The target is a PEGA domain-containing protein from Idiomarina.

Target sequence: MKKALLLAASLSLLTTACAYQPHQETQVVDDRPQVSFVWQHDSVDADQAEVYVDGQRFGTVSEFAYPDNAVPVLIGEHVIEVRHGDTVLYSKRDYFGESISYKLEVTND

Starting nanobody, numbered sequentially along the chain: EVQLVESGGGVVQPGGSLRLSCVASRITLDGNYLAWYRQTPGNQRDWLATIGSGGGTFYADSVKGRFTVSRDNAKNTVYLQMNSLRPEDTALYYCRDYLSIYWGQGTLVTVSS

Backbone model:
Amino acid sequence: MKKALLLAASLSLLTTACAYQPHQETQVVDDRPQVSFVWQHDSVDADQAEVYVDGQRFGTVSEFAYPDNAVPVLIGEHVIEVRHGDTVLYSKRDYFGESISYKLEVTND
Amino acid sequence: EVQLVESGGGVVQPGGSLRLSCVASRITLDGNYLAWYRQTPGNQRDWLATIGSGGGTFYADSVKGRFTVSRDNAKNTVYLQMNSLRPEDTALYYCRDYLSIYWGQGTLVTVSS
């Protein structure tokens, strides 16, 4: 009698546990800083503006446009530049912290 | 999924040197940049140094001139050479590449007087 009741409760708990377990309990949280760009420059297209992190090219500004896209960076200090050819349109030296999203606005000159 | 393995930690006297290694276990570090960190109990991880795919290096002020990061692509390994070690360098040391969302177990460095 009492053992049959426990078995029924266990079945209910197992189905609930299966619903929770597959994607909530084992998922690793991405703690990398995320950097996105708001493009407000009048004379250069975002497709022609290049993102550099610590002197390395990562792509174009349009590839990392806020709000839908971002470039992850390592936790730590970085110099983030936006370049068009040899011209630096934007430069930021800062510490980029764990699990923080950064919105960088690039304006004219 | 990239996992990095830190090694080369140990016990050393002040003024001594150690070289730490960071090895990717399943994929090449294929031009990605990698950074070294350390952590003491009860504190957040501190960034120490970064090496870029082109070999450019950046250092935190606390280690500049004493620590050197380098890469050996043939061995898929990044090194941290630590010279002139001080008791405050005692910590658990970690490496992390740009693509990783994981921390390894780290390698312990103890600098005891």
């Amino acid at each position: 009698m009492k053992k049959a009741l426990l078995l029924a409760a266990s079945l209910s708990l197992l189905t609930t546990a299966c619903a929770y377990q597959p994607h909530q309990e084992t998922q690793v949280v991405d703690d990398r800083p995320q950097v996105s760009f708001v493009w407000q420059h009048d004379s250069v297209d975002a497709d022609q503006a290049e993102v550099y992190v610590d002197g390395q090219r990562f792509g174009t500004v349009s590839e990392f446009a806020y709000p839908d896209n971002a470039v992850p960076v390592l936790i730590g200090e970085h110099v983030i530049e936006v370049r068009h050819g040899d011209t630096v349109l934007y430069s930021k030296r800062d510490y980029f912290g764990e699990s923080i999203s950064y919105k960088l606005e690039v304006t004219n000159d | 999924e990239v996992q990095l393995v830190e090694s080369g930690g140990g016990v050393v006297q002040p003024g001594g040197s150690l070289r730490l290694s960071c090895v990717a276990s399943r994929i090449t570090l294929d031009g990605n940049y990698l950074a070294w960190y350390r952590q003491t109990p009860g504190n957040q991880r501190d960034w120490l140094a970064t090496i870029g795919s082109g070999g450019g290096t950046f250092y935190a002020d606390s280690v500049k001139g004493r620590f050197t990061v380098s890469r050996d692509n043939a061995k898929n390994t990044v090194y941290l050479q630590m010279n002139s070690l001080r008791p405050e360098d005692t910590a658990l040391y970690y490496c992390r590449d740009y693509l990783s969302i994981y921390w390894g177990q780290g390698t312990l460095v103890t600098v005891s007087s």

Every structure and binding effect described here is computed, and none has been measured.

If we built the nanobody's Gly52Asn mutant, would it beat the starting design at binding the target? Most likely yes, the prediction says. Gly52, in CDR2, only grazes the target's Gln56, whereas asparagine offers an amide that hydrogen bonds to the backbone of target Asp54. The binder's Tyr98 also gains a hydrogen bond to the target's Pro72 backbone, though its Tyr33 leaves target His78. Asn52 is carried forward.

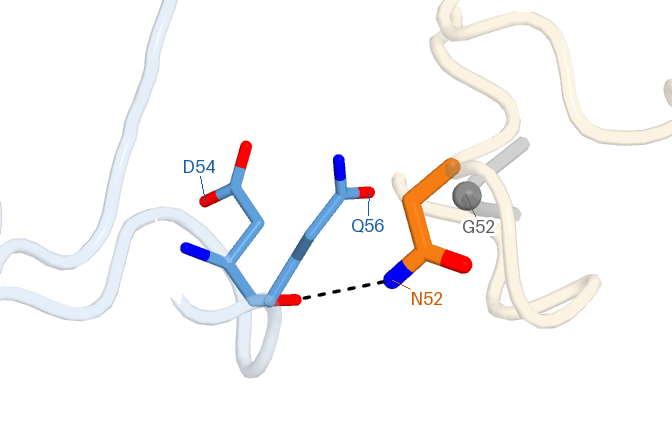
Gly52Asn beside target Asp54 and Gln56, with the old side chain gray, the new one orange and the target's residues blue. The close-ups each come from a single predicted structure, whose polar contacts are dashed; the text follows the consensus of the predictions, so the two can differ.

Is binding diminished in the Phe58Lys/Tyr98Arg mutant? Yes, it is predicted to fall sharply, and no reliable pose emerges. The binder's Phe58, in CDR2, had rested against target Asp54. Its Tyr98, in CDR3, had lain against the target's own Phe58 and Pro72 while bonding to Arg32 through the backbone. A charged arginine may be a poor substitute for a ring on that nonpolar surface, but the pair cannot be separated here.

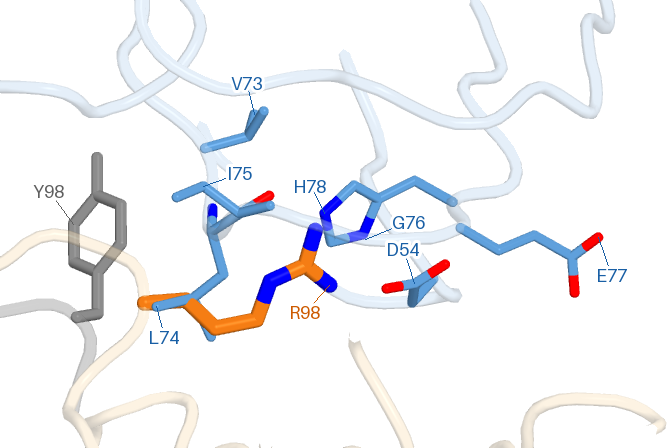
Tyr98Arg overlaid on the earlier pose, with target Asp54 and Val73 through His78.

What is the verdict on Thr50Ser/Tyr102Leu: tighter, looser or the same? Much looser, by prediction, with no dependable binding arrangement. Thr50 in CDR2 only brushes target Leu74, while Tyr102 in CDR3 covers target Val28. Both substitutions shrink the side chain and may leave gaps, although such modest contacts hardly explain so large a loss.

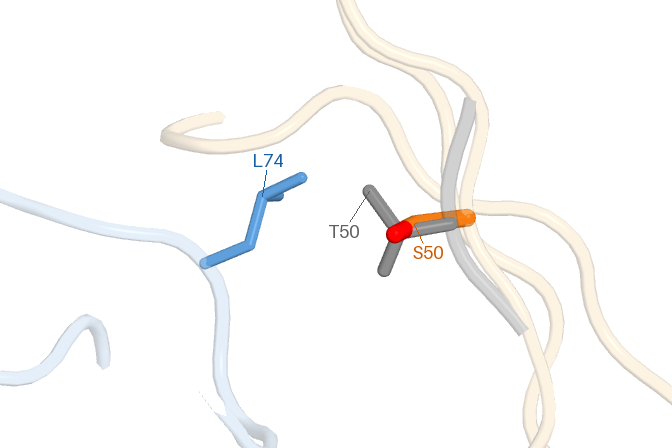
Thr50Ser overlaid on the earlier pose, beside target Leu74.

Would Ser53Asp/Phe58Arg bind better or worse than the best design so far? Better, according to the model. In CDR2, Asp53 gives up the serine's side-chain hydrogen bond to target Gln56, but keeps the backbone bond and lies against that residue. Arg58 forms salt bridges with target Asp54 and Glu77, an acidic pair that should suit a cation better than a phenyl ring, even with target Arg93 nearby. The binder's Gly31 also gains a backbone bond to Gln56. Both substitutions are kept, and neither can claim the gain alone.

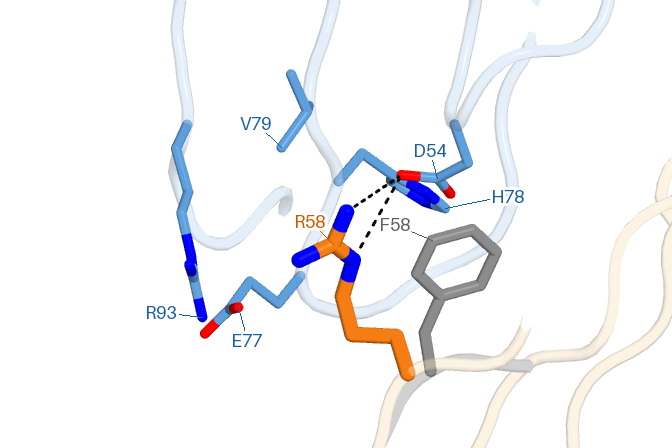
Phe58Arg among target Asp54, Glu77, His78, Val79 and Arg93.

How would you characterise the effect of Arg96Asn? Strongly unfavourable: modelled binding suffers badly. Arg96, in CDR3, makes a salt bridge with target Asp31. The shorter, neutral asparagine loses it and scarcely reaches target Leu74, and the binder shifts position. We can infer that this charge pair helps anchor the nanobody.

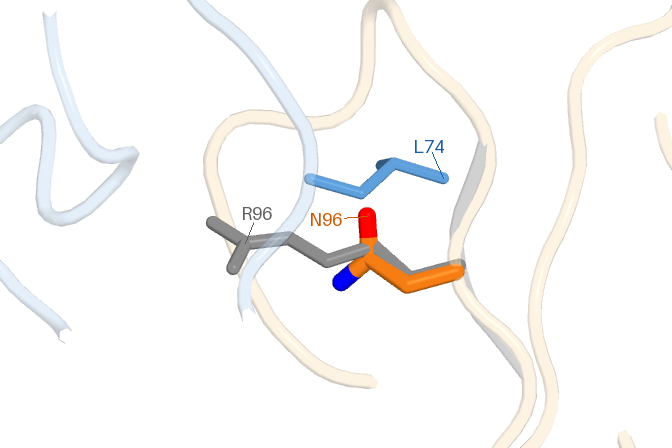
Arg96Asn near target Leu74, with the old binder overlaid on the new pose.

Does Arg58Gln strengthen the binder's hold? No, binding is expected to weaken. Glutamine still hydrogen bonds to target Asp54, but the salt bridges to Asp54 and Glu77 are gone, as is the binder's Gly31 bond to target Gln56. Since only one residue changes, this suggests that positive charge here is worth more than any repulsion from target Arg93.

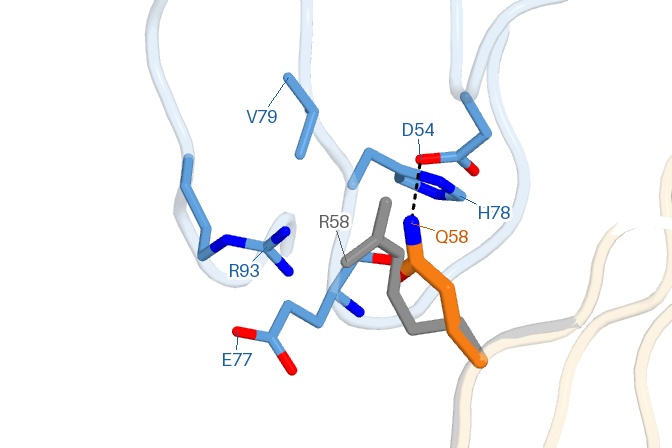
Arg58Gln near target Asp54, Glu77 and Arg93, with the old binder overlaid on the new pose.

Suppose we made Tyr33Met/Tyr98Arg: would it outdo the best design so far? Probably not; it is predicted to fall far short, without a credible pose. Tyr33, in CDR1, had nestled among target Gln56, Phe58, Leu74 and His78, and Tyr98 had leaned on the same Phe58. Both rings go at once, but Tyr98Arg has now featured in two collapses, making it the likelier cause.

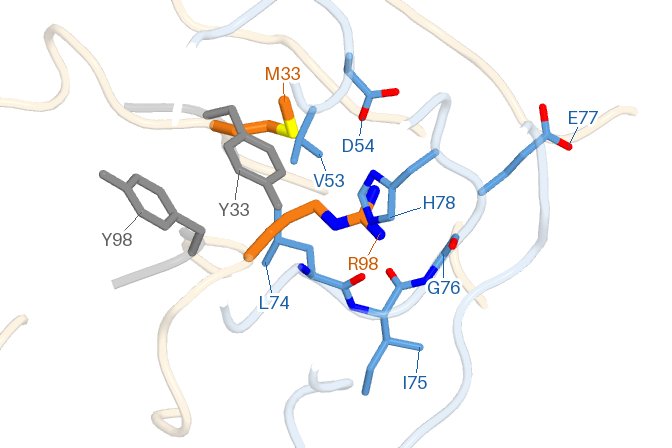
Tyr33Met/Tyr98Arg overlaid on the earlier pose, with target Val53, Asp54 and Leu74 through His78.

Does Tyr33Gln diminish binding? No, predicted binding is about the same. Glutamine gives up the ring's packing and its hydrogen bond to the target's Leu74 backbone, and bonds to the backbone of target Val53 instead. The binder's Tyr98 regains its bond to target Pro72, while Arg58 loses its salt bridge to target Glu77. These exchanges may cancel, and a ring at 33 appears dispensable. With nothing gained, Tyr33 stays.

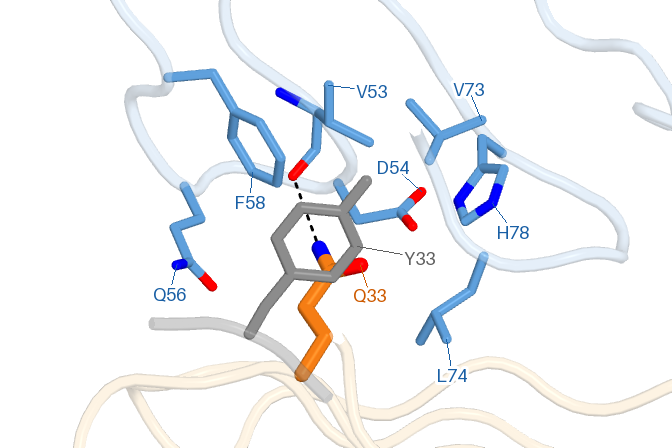
Tyr33Gln among target Val53, Gln56, Phe58, Leu74 and His78.

Tighter, looser or unchanged for Asp53Ala/Tyr102Phe? Looser, in the model. Phe102 covers target Val28 just as tyrosine did. Ala53 keeps the backbone bond to target Gln56 but no longer packs against it, and the binder's Gly31 loses its bond there too. The contacts point toward position 53, though the missing hydroxyl at 102 could contribute.

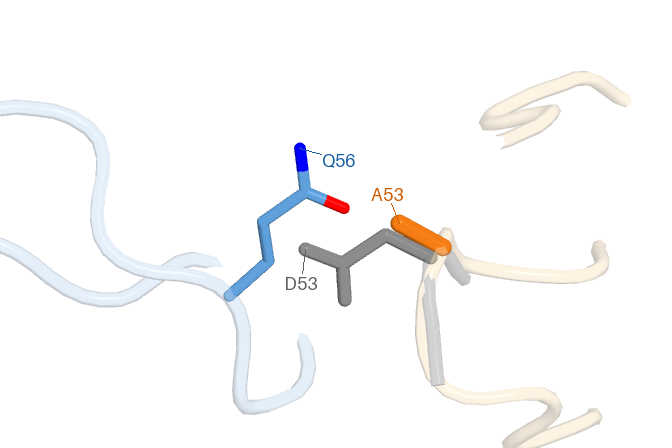
Asp53Ala beside target Gln56.

Would Arg96Ser/Asp97Tyr bind better or worse than the best design so far? Far worse, by prediction, and the complex cannot be placed with confidence. Serine cannot replace the salt bridge from Arg96 to target Asp31, and tyrosine adds bulk where CDR3's Asp97 hardly met target Leu74. Losing the arginine could be enough, given Arg96Asn, so we learn little about position 97.

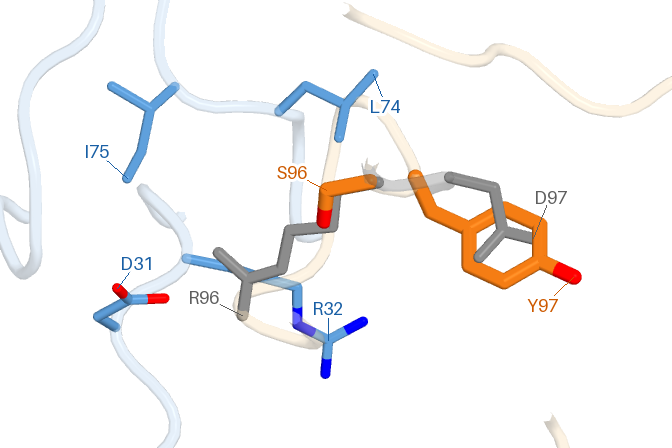
Arg96Ser/Asp97Tyr overlaid on the earlier pose, with target Asp31, Arg32, Leu74 and Ile75.

What effect should we expect from Tyr33Ile/Ile101Ser? A very unfavourable one on computed binding. Ile33 still touches target Gln56, Phe58 and Leu74, but loses His78 and the hydrogen bond to Leu74. In CDR3, Ile101 had spanned target Val28, Asp30 and Arg32, while the small, polar serine reaches only Asp30. The binder's Arg96 also ends up near the like-charged target Arg32. Since position 33 tolerated glutamine, lost packing at 101 is a plausible cause, though isoleucine's branched shape may also fit poorly at 33.

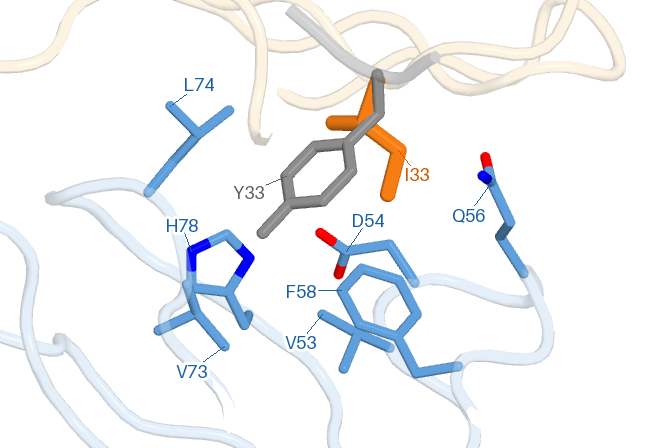
Tyr33Ile among target Val53, Gln56, Phe58, Leu74 and His78.

Does Tyr33Met/Arg58Lys strengthen the grip on the target? Yes, the prediction is for stronger binding. Met33 loses target His78 and the hydrogen bond to Leu74, but keeps packing on Gln56, Phe58 and Leu74 and adds Val53, as a flexible, nonpolar chain well might. The binder's Ala35 now meets Leu74 too. Lys58 retains the salt bridge to target Glu77 and simply rests against Asp54. We cannot divide the credit, and both are carried forward. Each appeared earlier alongside Tyr98Arg, which deepens the suspicion of that substitution.

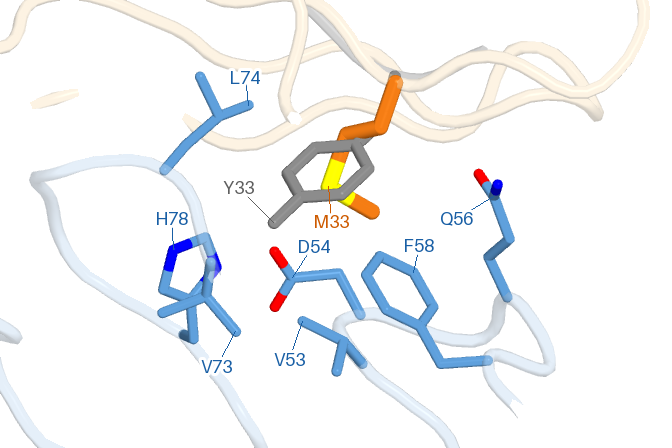
Tyr33Met among target Val53, Gln56, Phe58, Leu74 and His78.

If Asn52Trp/Ile101Leu were built, would it surpass the best design so far? Probably not; its modelled binding is far weaker. Leu101 keeps isoleucine's contacts with target Val28 and Asp30. Trp52 presses on target Asp54 and Gln56 but loses asparagine's hydrogen bond to the Asp54 backbone. The pose shifts, and the binder's Met33 comes away from target Val53 and Gln56. The bulky indole looks the likelier cause, although it is not tested alone.

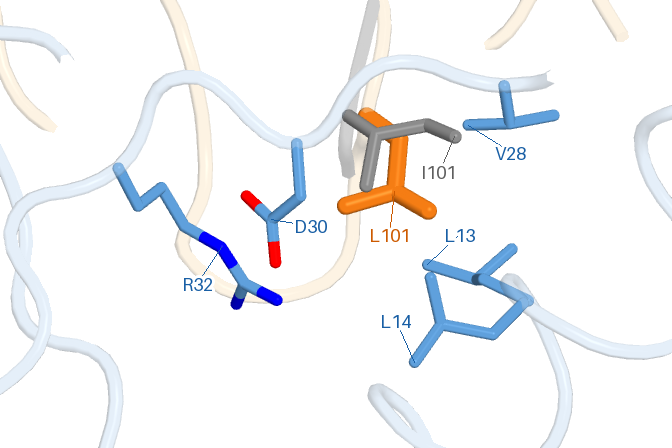
Ile101Leu near target Val28, Asp30 and Arg32, with the old binder overlaid on the new pose.

Is binding reduced in the Asp53Thr mutant? Yes, and by a large predicted margin. Threonine packs on target Gln56 and hydrogen bonds to it, but the backbone bonds to Gln56 from binder positions 53 and 31 disappear. Met33 also loses target Val53 and Gln56, and new bonds from Lys58 do not compensate. Perhaps branching so near the main chain disturbs how these loops meet the target.

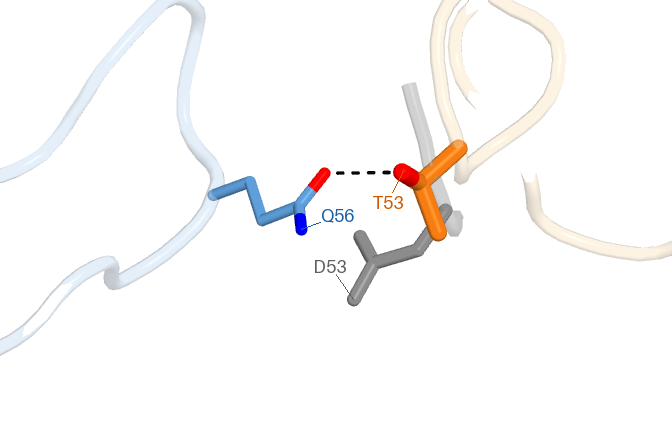
Asp53Thr beside target Gln56.

What is your call on Arg96Trp/Ile101Ala: tighter, looser or the same? Much looser, the calculation says, and it settles on no convincing pose. Tryptophan brings bulk but no charge to pair with target Asp31, and alanine is probably too short to cover target Val28 and Asp30 as isoleucine did. Either loss could matter.

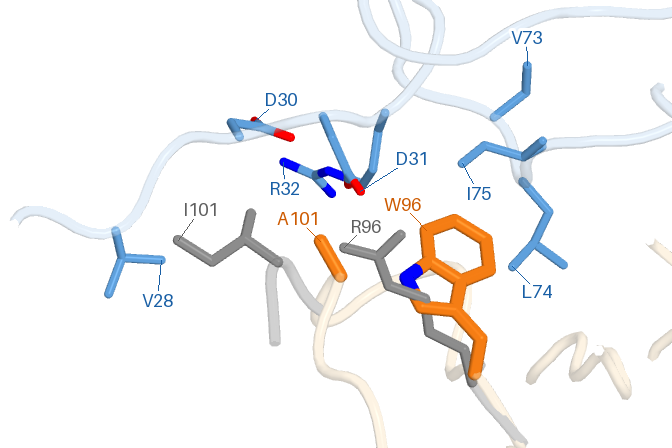
Arg96Trp/Ile101Ala overlaid on the earlier pose, with target Val28, Asp30, Asp31, Arg32 and Leu74.

Would Leu34Ile/Tyr98Leu be a better or worse binder than the best design so far? It is expected to be much worse, with its placement uncertain. Leu34, in CDR1, makes only glancing contact with target Leu74, whereas Tyr98 lies against both Leu74 and Phe58. Leucine at 98 is nonpolar but lacks the broad, flat ring, so hydrophobicity alone may not suffice. Ile34 could also disturb the nanobody's own packing.

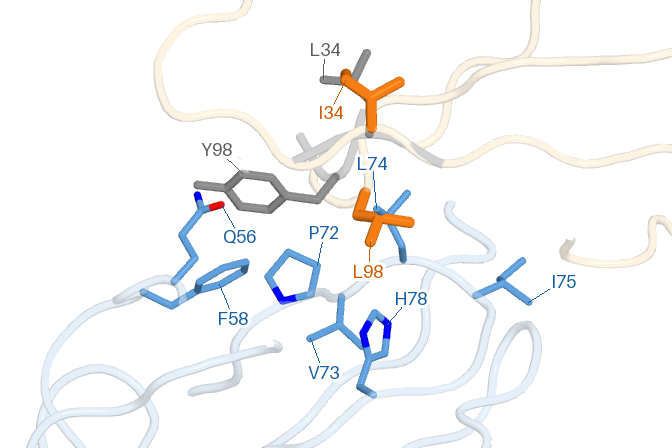
Leu34Ile/Tyr98Leu overlaid on the earlier pose, with target Gln56, Phe58, Pro72 and Leu74.

How should we describe the effect of Thr50Lys/Leu99Glu? As severely unfavourable in the model, which finds no trustworthy pose. Thr50 sits just at the edge of target Asp54 and Leu74, and CDR3's Leu99 bonds through its backbone to target Arg32. Each new charge looks complementary to a neighbour, Lys50 to Asp54 and Glu99 to Arg32, but proximity does not guarantee a salt bridge. The earlier contacts leave this result unexplained.

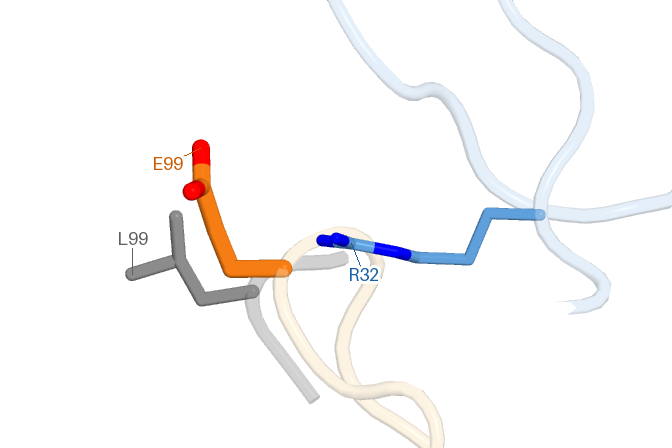
Leu99Glu overlaid on the earlier pose, beside target Arg32.

Does Asn52Tyr firm up the binder's hold? No, predicted binding becomes much weaker. Tyrosine leans on target Asp54 in place of hydrogen bonding to its backbone. As with tryptophan, the binder shifts, its Gly31 loses target Gln56, and its Met33 loses target Val53 and Gln56. This time the substitution is isolated, supporting the inference that a large ring does not fit here.

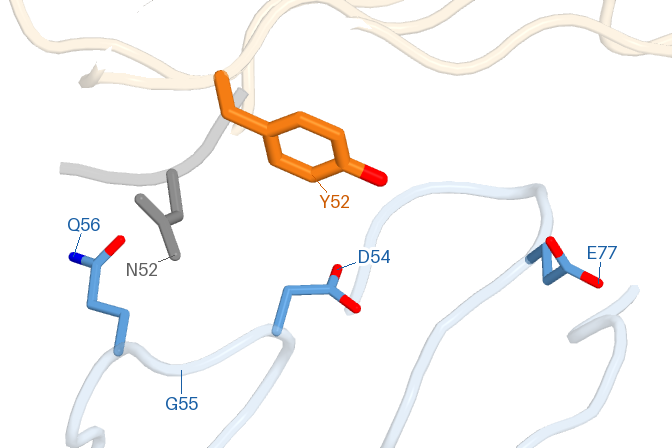
Asn52Tyr near target Asp54, Gly55, Gln56 and Glu77.

Would a Tyr98Pro/Ser100His mutant beat the best design so far? Probably not; it falls far behind in the prediction and has no well-defined pose. Proline removes the ring that lay on target Phe58 and Leu74, and constrains a stretch of backbone that bonds to target Arg32. Histidine enlarges a CDR3 position that had only skimmed Arg32. Proline is the natural suspect, but the two change together.

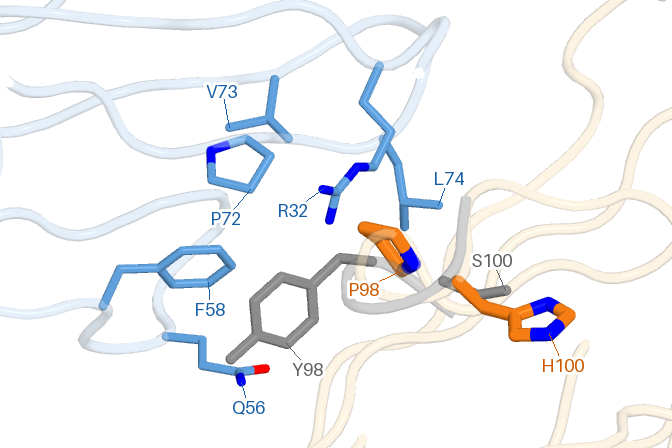
Tyr98Pro/Ser100His overlaid on the earlier pose, with target Arg32, Phe58, Pro72 and Leu74.

The best design overall is therefore Tyr33Met/Gly52Asn/Ser53Asp/Phe58Lys, which has a confidently modelled interface and is predicted to bind far better than the starting nanobody.

Its sequence: EVQLVESGGGVVQPGGSLRLSCVASRITLDGNMLAWYRQTPGNQRDWLATINDGGGTKYADSVKGRFTVSRDNAKNTVYLQMNSLRPEDTALYYCRDYLSIYWGQGTLVTVSS

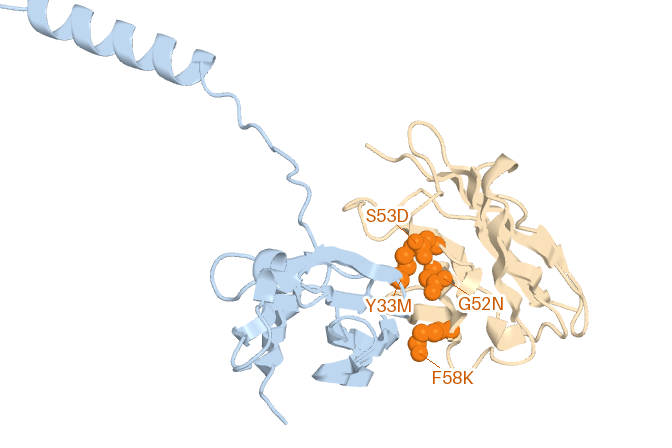
The whole final complex, with the target pale blue, the binder pale orange and the side chains that differ from the start as orange spheres.

So what does this target want from a binder? In CDR3, the predictions favour Arg96 to pair with target Asp31, and an aromatic Tyr98 over target Phe58 and Leu74, with the backbone at 98 and 99 bonding to target Arg32. Sizeable side chains at 101 and 102 cover target Val28, although the evidence for 98, 101 and 102 comes from paired substitutions. The framework contributes untested contacts: Tyr37 with target Ile75, Trp47 with target Gly76, Glu77 and Tyr95, and Trp103 with target Asp31.

In CDR1 and CDR2, the predictions favour a compact hydrogen-bonding asparagine at 52, aspartate at 53 against target Gln56, and a positive charge at 58 facing target Asp54 and Glu77. Position 33 is more forgiving, with flexible methionine fitting well in company with Lys58. They argue against large rings at 52, threonine at 53, removing the charge at 58 or 96, and giving up the ring at 98.